# Editing a nanobody against UPF0102 protein FHS30_002326

A protein surface that mixes acidic, amide and nonpolar groups poses a problem of balance: a binder must cover the nonpolar atoms without stranding polar ones away from water. The Simiduia UPF0102 protein FHS30_002326 presented such a site, formed by a helix, a strand residue and nearby loops. All structures described here were computed, as was every judgment of whether an edit strengthened, weakened or maintained binding; none was measured.

Target sequence: MGAKRGDEAEALAEAYLCQQGLTVLTRNFRVRGGEIDLVMDHQGTTVFVEVRLRANRRFASPLESVTASKQQKLQHAAQHYLAQFTQRQHTPCRFDVIAFADLAQQPEWLQAAFN

Starting nanobody: QVQLVESGGGLVQAGGSLRLSCAASGRNARALDMGWFRQAPGKEREIVGAITPFGDKTYYADSVRGRVTISRDYAQNTVYLQMNSLKPEDTAVYYCAASKKPPSPLSVRPEDYDYWGQGTQVTVSS

The predicted pose of the binder on its target:
């Protein structure tokens, strides 16, 4: 998600999750070999968020749009995040997916979508 | 840098209807909570209503509850205030506002809003 619509999707995902009680820790965390759209706190849990915009509707579910290769890159980046932000190393973490079929509509929120 | 431009104000007879529009522009303006405020002569600026980016939550002041509806149009990046059954006491300058402050509940205080339009006059005559 690197275009103007990708930036908007991430901003809308952040706004949605904040209304659900999460707070932003880091935006667009990048390392060699991976990146995380949003890192958020949910009641002490570190939540690594992948934001998807499915304009083409190629996948039957939001989870299918996050390929095994992408999951591995997210997991790689999350390991780096925890190594860099050591205050989070001993707290729970999870991977969530926010998927928009249409930016005008509320996204689908898959909590703990993968490990 | 968010810019807000109100339109749709004017003179209307009591009992009539009016729709105000607020065109928003700027980086990520669509992701902001939006509010409508009004200020009558000699009075403080007061909330009329507010709406979340997806329209899933709204707030309406008691003085207008049941007579106004706030909505958003993603394609036009515009927020609307539909006002019905207008009364002379609804006469005021109406302002559109946007807040960078996430989150719930929607804020009703003017100081929580970061961006403001220039205002549009609504005058309700008998």

Numbering runs sequentially along each chain and follows no antibody convention. In the starting model, the binder's CDR1 loop lay against the target helix, where R27 formed a salt bridge with target D7, N28 met target A11, and A31 met target A11 and L12. In CDR2, T52 rested on target Q19, while F54 sat between the helix and the target's F100–P107 segment. Framework Y74 covered target L103 and A104, and CDR3 reached target C18 and Q19. Each variant was made from the best design so far, called the parent, and compared with it.

## R30K+K57T+S104G

R30K+K57T+S104G was predicted to bind far worse than the starting design. Binder R30 had only grazed the target, as had K57, whereas S104 had hydrogen-bonded to the backbone of target Q19. Glycine lacks serine's hydroxyl, but the variant could not be placed reliably, and no single edit could be blamed.

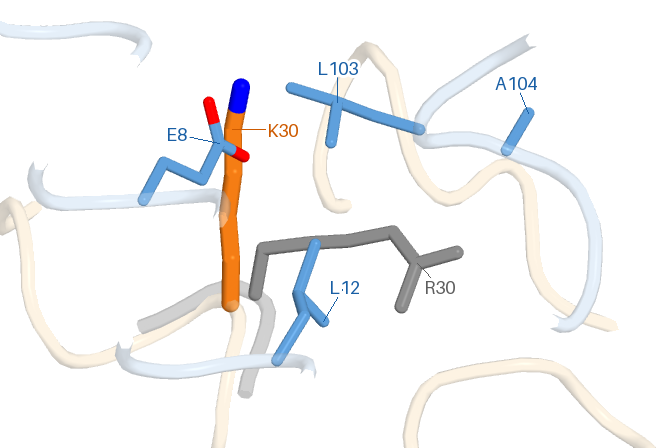
R30K overlaid on the parent's pose, with the old side chain gray, the new one orange and target E8, L12, L103 and A104 blue. Each close-up shows one of several predicted models, with close polar atoms joined by dashes; the text counts only contacts that most of the models share.

## P53H+F54I

By the score, P53H+F54I was far inferior. Binder P53 had lightly touched target A15, and F54 had packed against target L12, Y16, F100 and Q105–P107. No dependable complex emerged. Isoleucine may have failed to fill the ring's space, or histidine may have disturbed the loop.

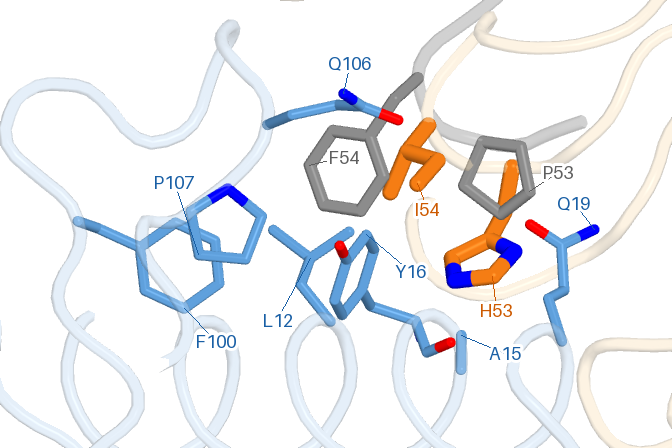
F54I and P53H overlaid on the parent's pose, near target L12, A15, Y16 and F100.

## P103G

P103G was predicted to bind better and became the parent. In CDR3, proline had brushed target C18, and glycine merely brushed C18 and Q19. These contacts did not explain the gain, although removing the proline ring may have let the loop settle more comfortably.

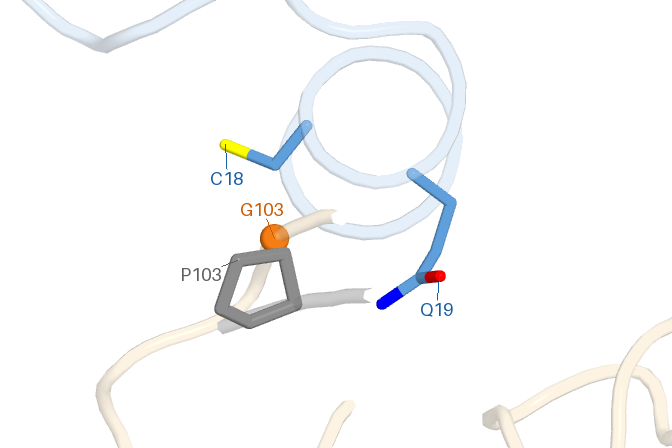
P103G beside target C18 and Q19.

## N28H+F54W

N28H+F54W was superior by the score, and both edits were carried forward. Histidine kept the hydrogen bond to target D7 and the contact with A11 that asparagine made in the parent, and also packed against D7.

Tryptophan retained the parent's contacts with target L12, F100 and Q105–P107, while reaching Y16 and A104 and hydrogen-bonding to the target backbone at L103 and Q105. Nearby, binder D56 gained a hydrogen bond to target Q106. An indole offers more surface than a phenyl ring, plus an NH donor, which plausibly suited a nonpolar pocket edged by backbone. Neither edit was tested alone, however.

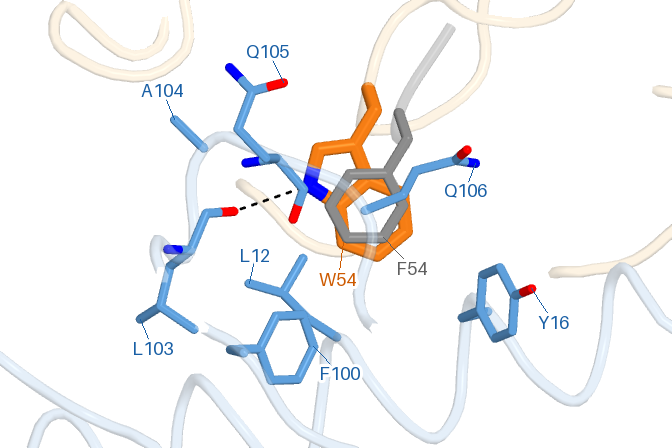
F54W among target L12, Y16, F100 and L103–Q106.

## P102K+S104K+P105E

Predicted binding improved with P102K+S104K+P105E, which became the new parent. Binder K102 kept proline's packing against target A15 and C18 and extended it to E14. Lysine's long hydrocarbon stem can lie along a helix, and its charge may have complemented this acidic one.

Binder S104 had by now only skimmed target C18 and Q19, whereas K104 rested against target G21. Neither residue at binder position 105 made a persistent contact. The benefit could not be divided among the edits.

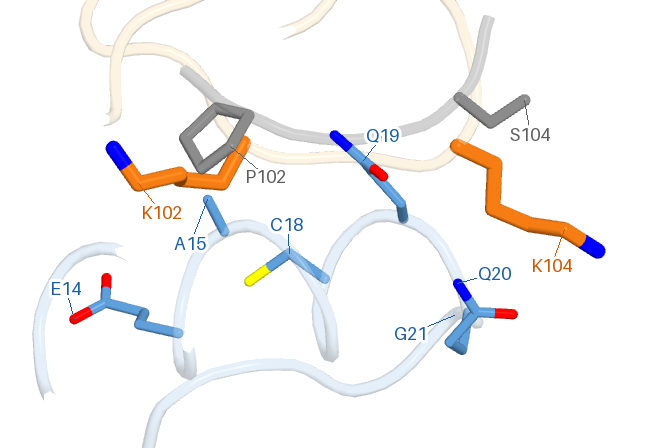
P102K and S104K near target E14, A15, C18 and G21.

## A31P+D56E

The variant A31P+D56E scored as far inferior. Binder A31 had fitted against target A11 and L12, and D56 had hydrogen-bonded to target Q106. Proline restricts the backbone and glutamate extends the carboxylate's reach, so either could have spoiled the fit, but there was no trustworthy pose to distinguish them.

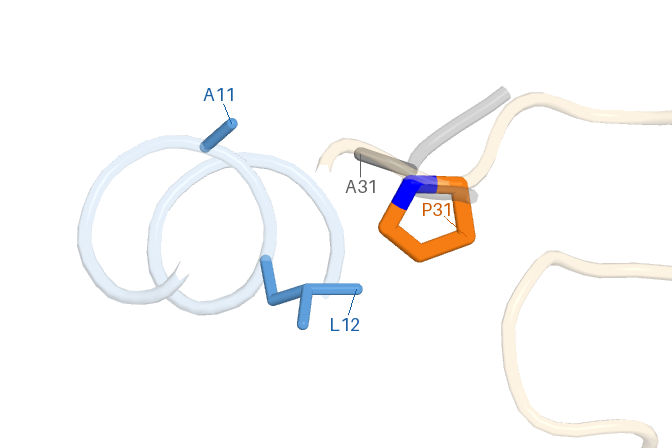
A31P overlaid on the parent's pose, beside target A11 and L12.

## A31E

On its own, A31E was predicted to bind far worse. Its position on the target was unresolved. Alanine's methyl group had sat against nonpolar target A11 and L12, where a larger, charged side chain probably lacked both room and water.

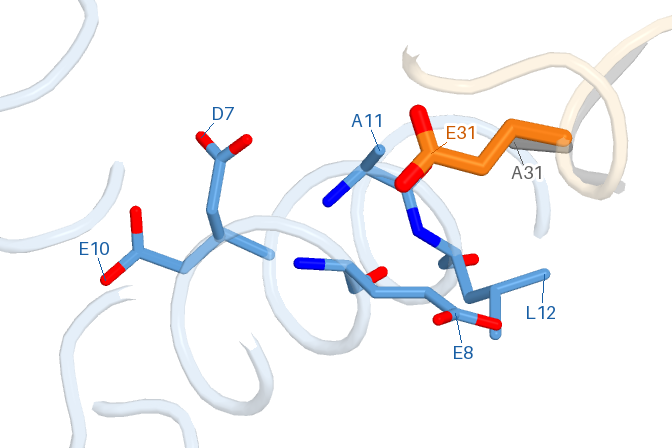
A31E overlaid on the parent's pose, near target D7, E8, E10, A11 and L12.

## R27K+W54N+K104I

R27K+W54N+K104I was much inferior by the score. Binder K27 lost the salt bridge to target D7, and N54 only skirted target Y16, Q19 and Q106, giving up tryptophan's packing and backbone bonds. Binder I104 still lay against target G21. Elsewhere, binder H28 and D56 lost their hydrogen bonds, although T52 gained contact with target Q19. The vacated pocket was a likely cause, but was not isolated.

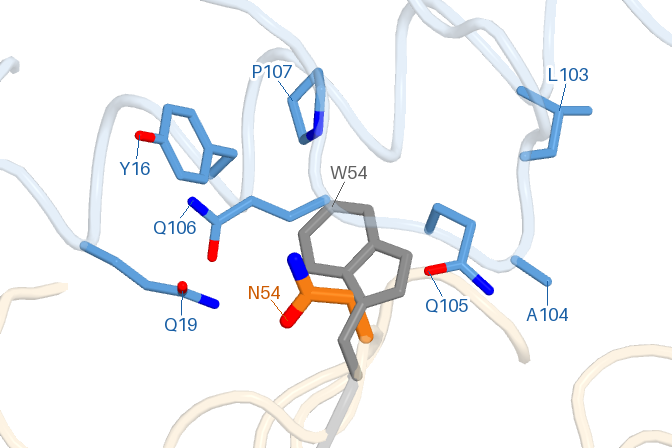
W54N with target Y16, Q19 and L103–P107.

## W54K+K102V

Far worse binding was predicted for W54K+K102V. The edits removed the indole from the target pocket and shortened the side chain that had spanned target E14, A15 and C18. No reliable arrangement was found. Flexible, charged lysine was probably a poor substitute for a flat ring, though valine may also have contributed.

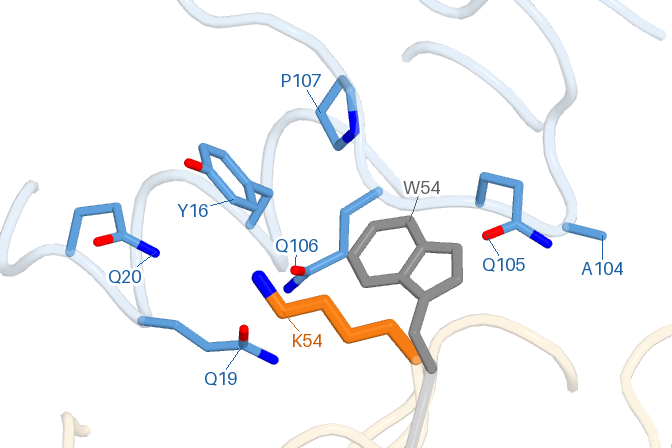
W54K overlaid on the parent's pose, near target Y16, Q19, Q20 and A104–P107.

## R27Y+R30I+K102W

The score rated R27Y+R30I+K102W far inferior. Tyrosine replaced the salt bridge to target D7 with a hydrogen bond and packing. Isoleucine pressed against target E8, which arginine had scarcely touched, and W102 met the same target residues as lysine had.

Meanwhile, binder H28 lost its hold on target D7, and Y74 lost a hydrogen bond to target E8. Removing three positive charges beside an acidic helix may have cost more than the new packing returned.

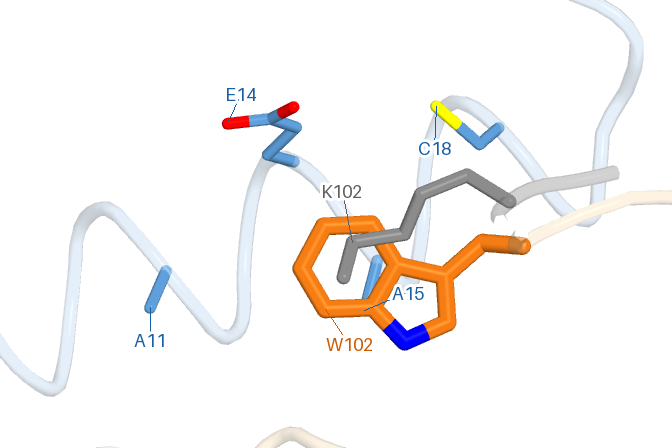
K102W against target A11, E14, A15 and C18.

## R27K

R27K alone left predicted binding about the same, and the parent was retained. Arginine's salt bridge to target D7 disappeared, and lysine found no lasting contact. The bridge therefore seemed to contribute little, perhaps because water competes well for exposed charges. This also suggested that R27K+W54N+K104I had suffered mainly from its other edits.

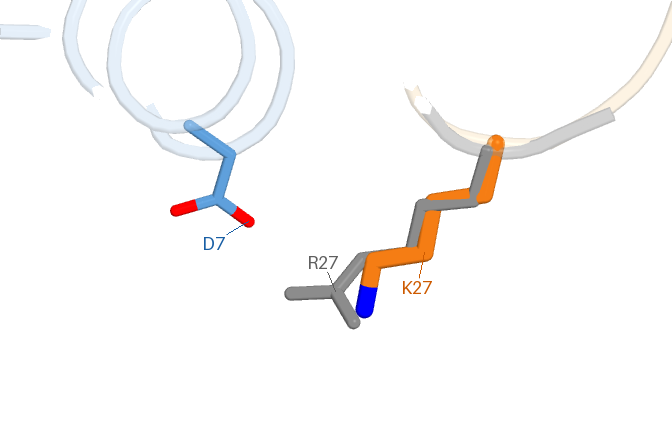
R27K beside target D7.

## A31M

A31M was far inferior to the parent by the score. No credible pose replaced the one in which alanine met target A11 and L12. Because nonpolar methionine fared poorly, as glutamate had, size was a likelier common explanation than charge.

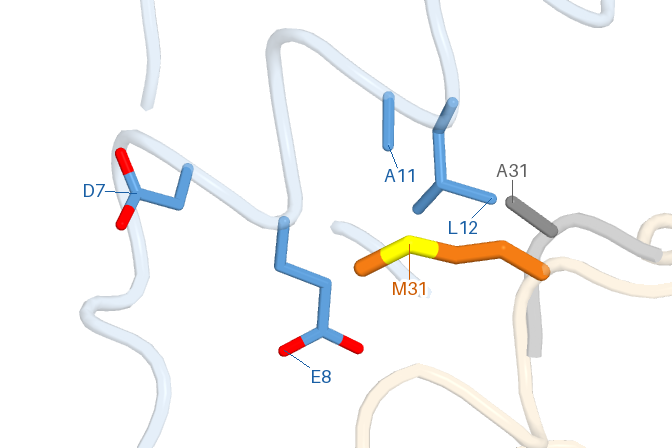
A31M overlaid on the parent's pose, near target D7, E8, A11 and L12.

## H28Y+P53L+D56Q

H28Y+P53L+D56Q was predicted to bind much worse. Tyrosine covered target D7, E8 and A11 but lacked histidine's hydrogen bond. Leucine packed against target L12, which proline had only grazed, and Q56 bonded to target Q19 instead of Q106. Even the unedited binder W54 lost its contact with target A104 and its bond to the Q105 backbone, suggesting that the edits had shifted it in the pocket.

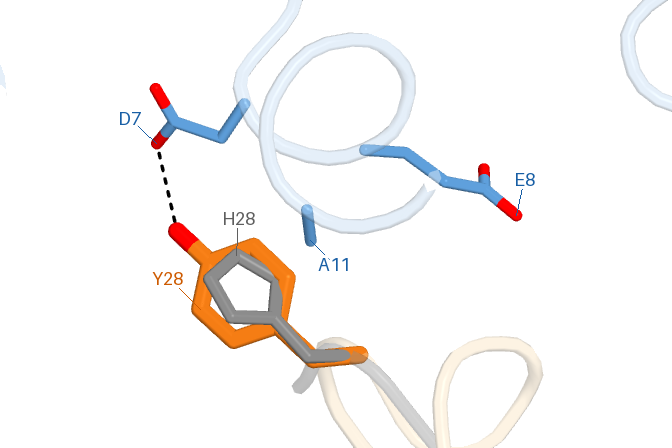
H28Y beside target D7, E8 and A11.

## W54V+D56E+K102H

With W54V+D56E+K102H, the score was far inferior. Of tryptophan's partners, valine kept only target A104. Binder E56 lost aspartate's hydrogen bond to target Q106, and H102 met target A15 and C18 but no longer E14. All three positions gave up contacts, and the loss at 54 was the most extensive.

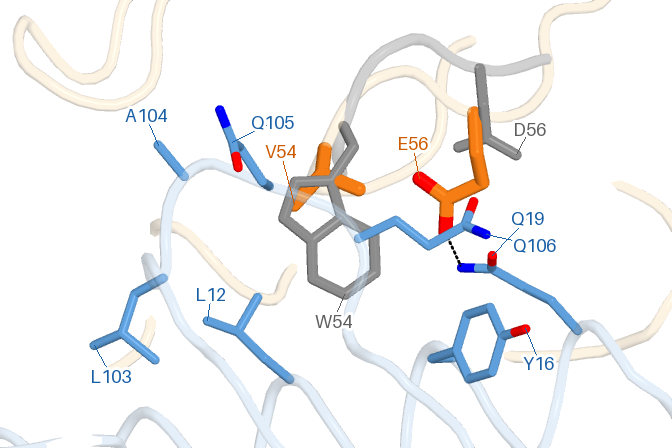
W54V and D56E among target L12, Y16, Q19 and L103–Q106.

## W54S+D56Q

W54S+D56Q was computed to bind far worse. Both parent residues had hydrogen-bonded to the target's L103–Q106 stretch, and without them the complex could not be modelled with confidence. Serine was probably too small for the pocket, although its effect was inseparable from that of D56Q.

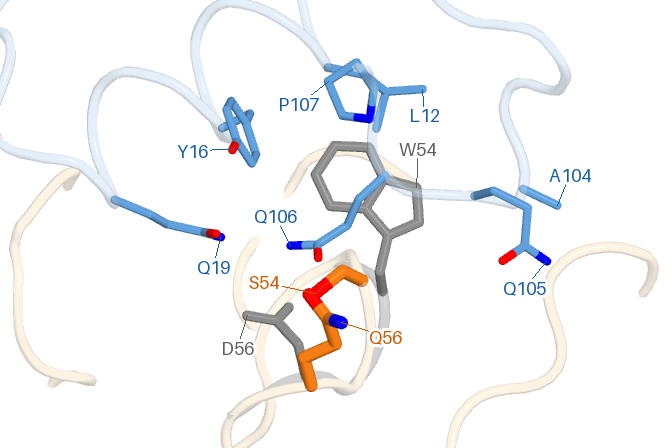
W54S and D56Q overlaid on the parent's pose, near target L12, Y16, Q19 and A104–P107.

## The design with N28H+F54W+P102K+P103G+S104K+P105E

The best design combined P103G, N28H+F54W and P102K+S104K+P105E. It was far superior to the start by the score, and its interface was predicted with confidence.

Final sequence: QVQLVESGGGLVQAGGSLRLSCAASGRHARALDMGWFRQAPGKEREIVGAITPWGDKTYYADSVRGRVTISRDYAQNTVYLQMNSLKPEDTAVYYCAASKKKGKELSVRPEDYDYWGQGTQVTVSS

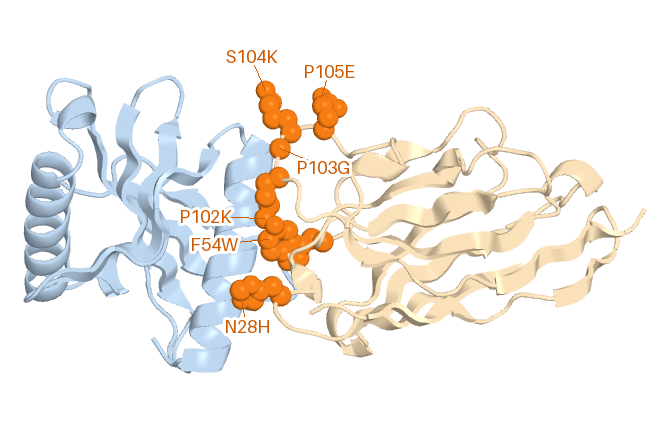
The whole final complex, with the target pale blue, the binder pale orange and side chains that differ from the start as orange spheres.

## What this target asks of a binder

The predictions favored a large aromatic residue at binder position 54, with tryptophan bridging target L12, Y16 and F100 and the backbone of the adjoining loop. Beside it, they favored the short carboxylate of D56, bonded to target Q106. Every variant with a nonaromatic residue at 54 or a replacement at 56 fared far worse, though always in company with other edits.

Along the helix, the preferred design had H28 bonded to target D7, framework Y74 bonded to target E8, and a small alanine at 31 against target A11 and L12. In CDR3 it had glycine at 103, flanked by lysines reaching target E14, A15, C18 and G21. The salt bridge from binder R27 appeared dispensable, at least when the positive charge remained.

The predictions argued against enlarging position 31, shrinking position 54, or trading hydrogen bonds and positive charge near the acidic helix for extra bulk.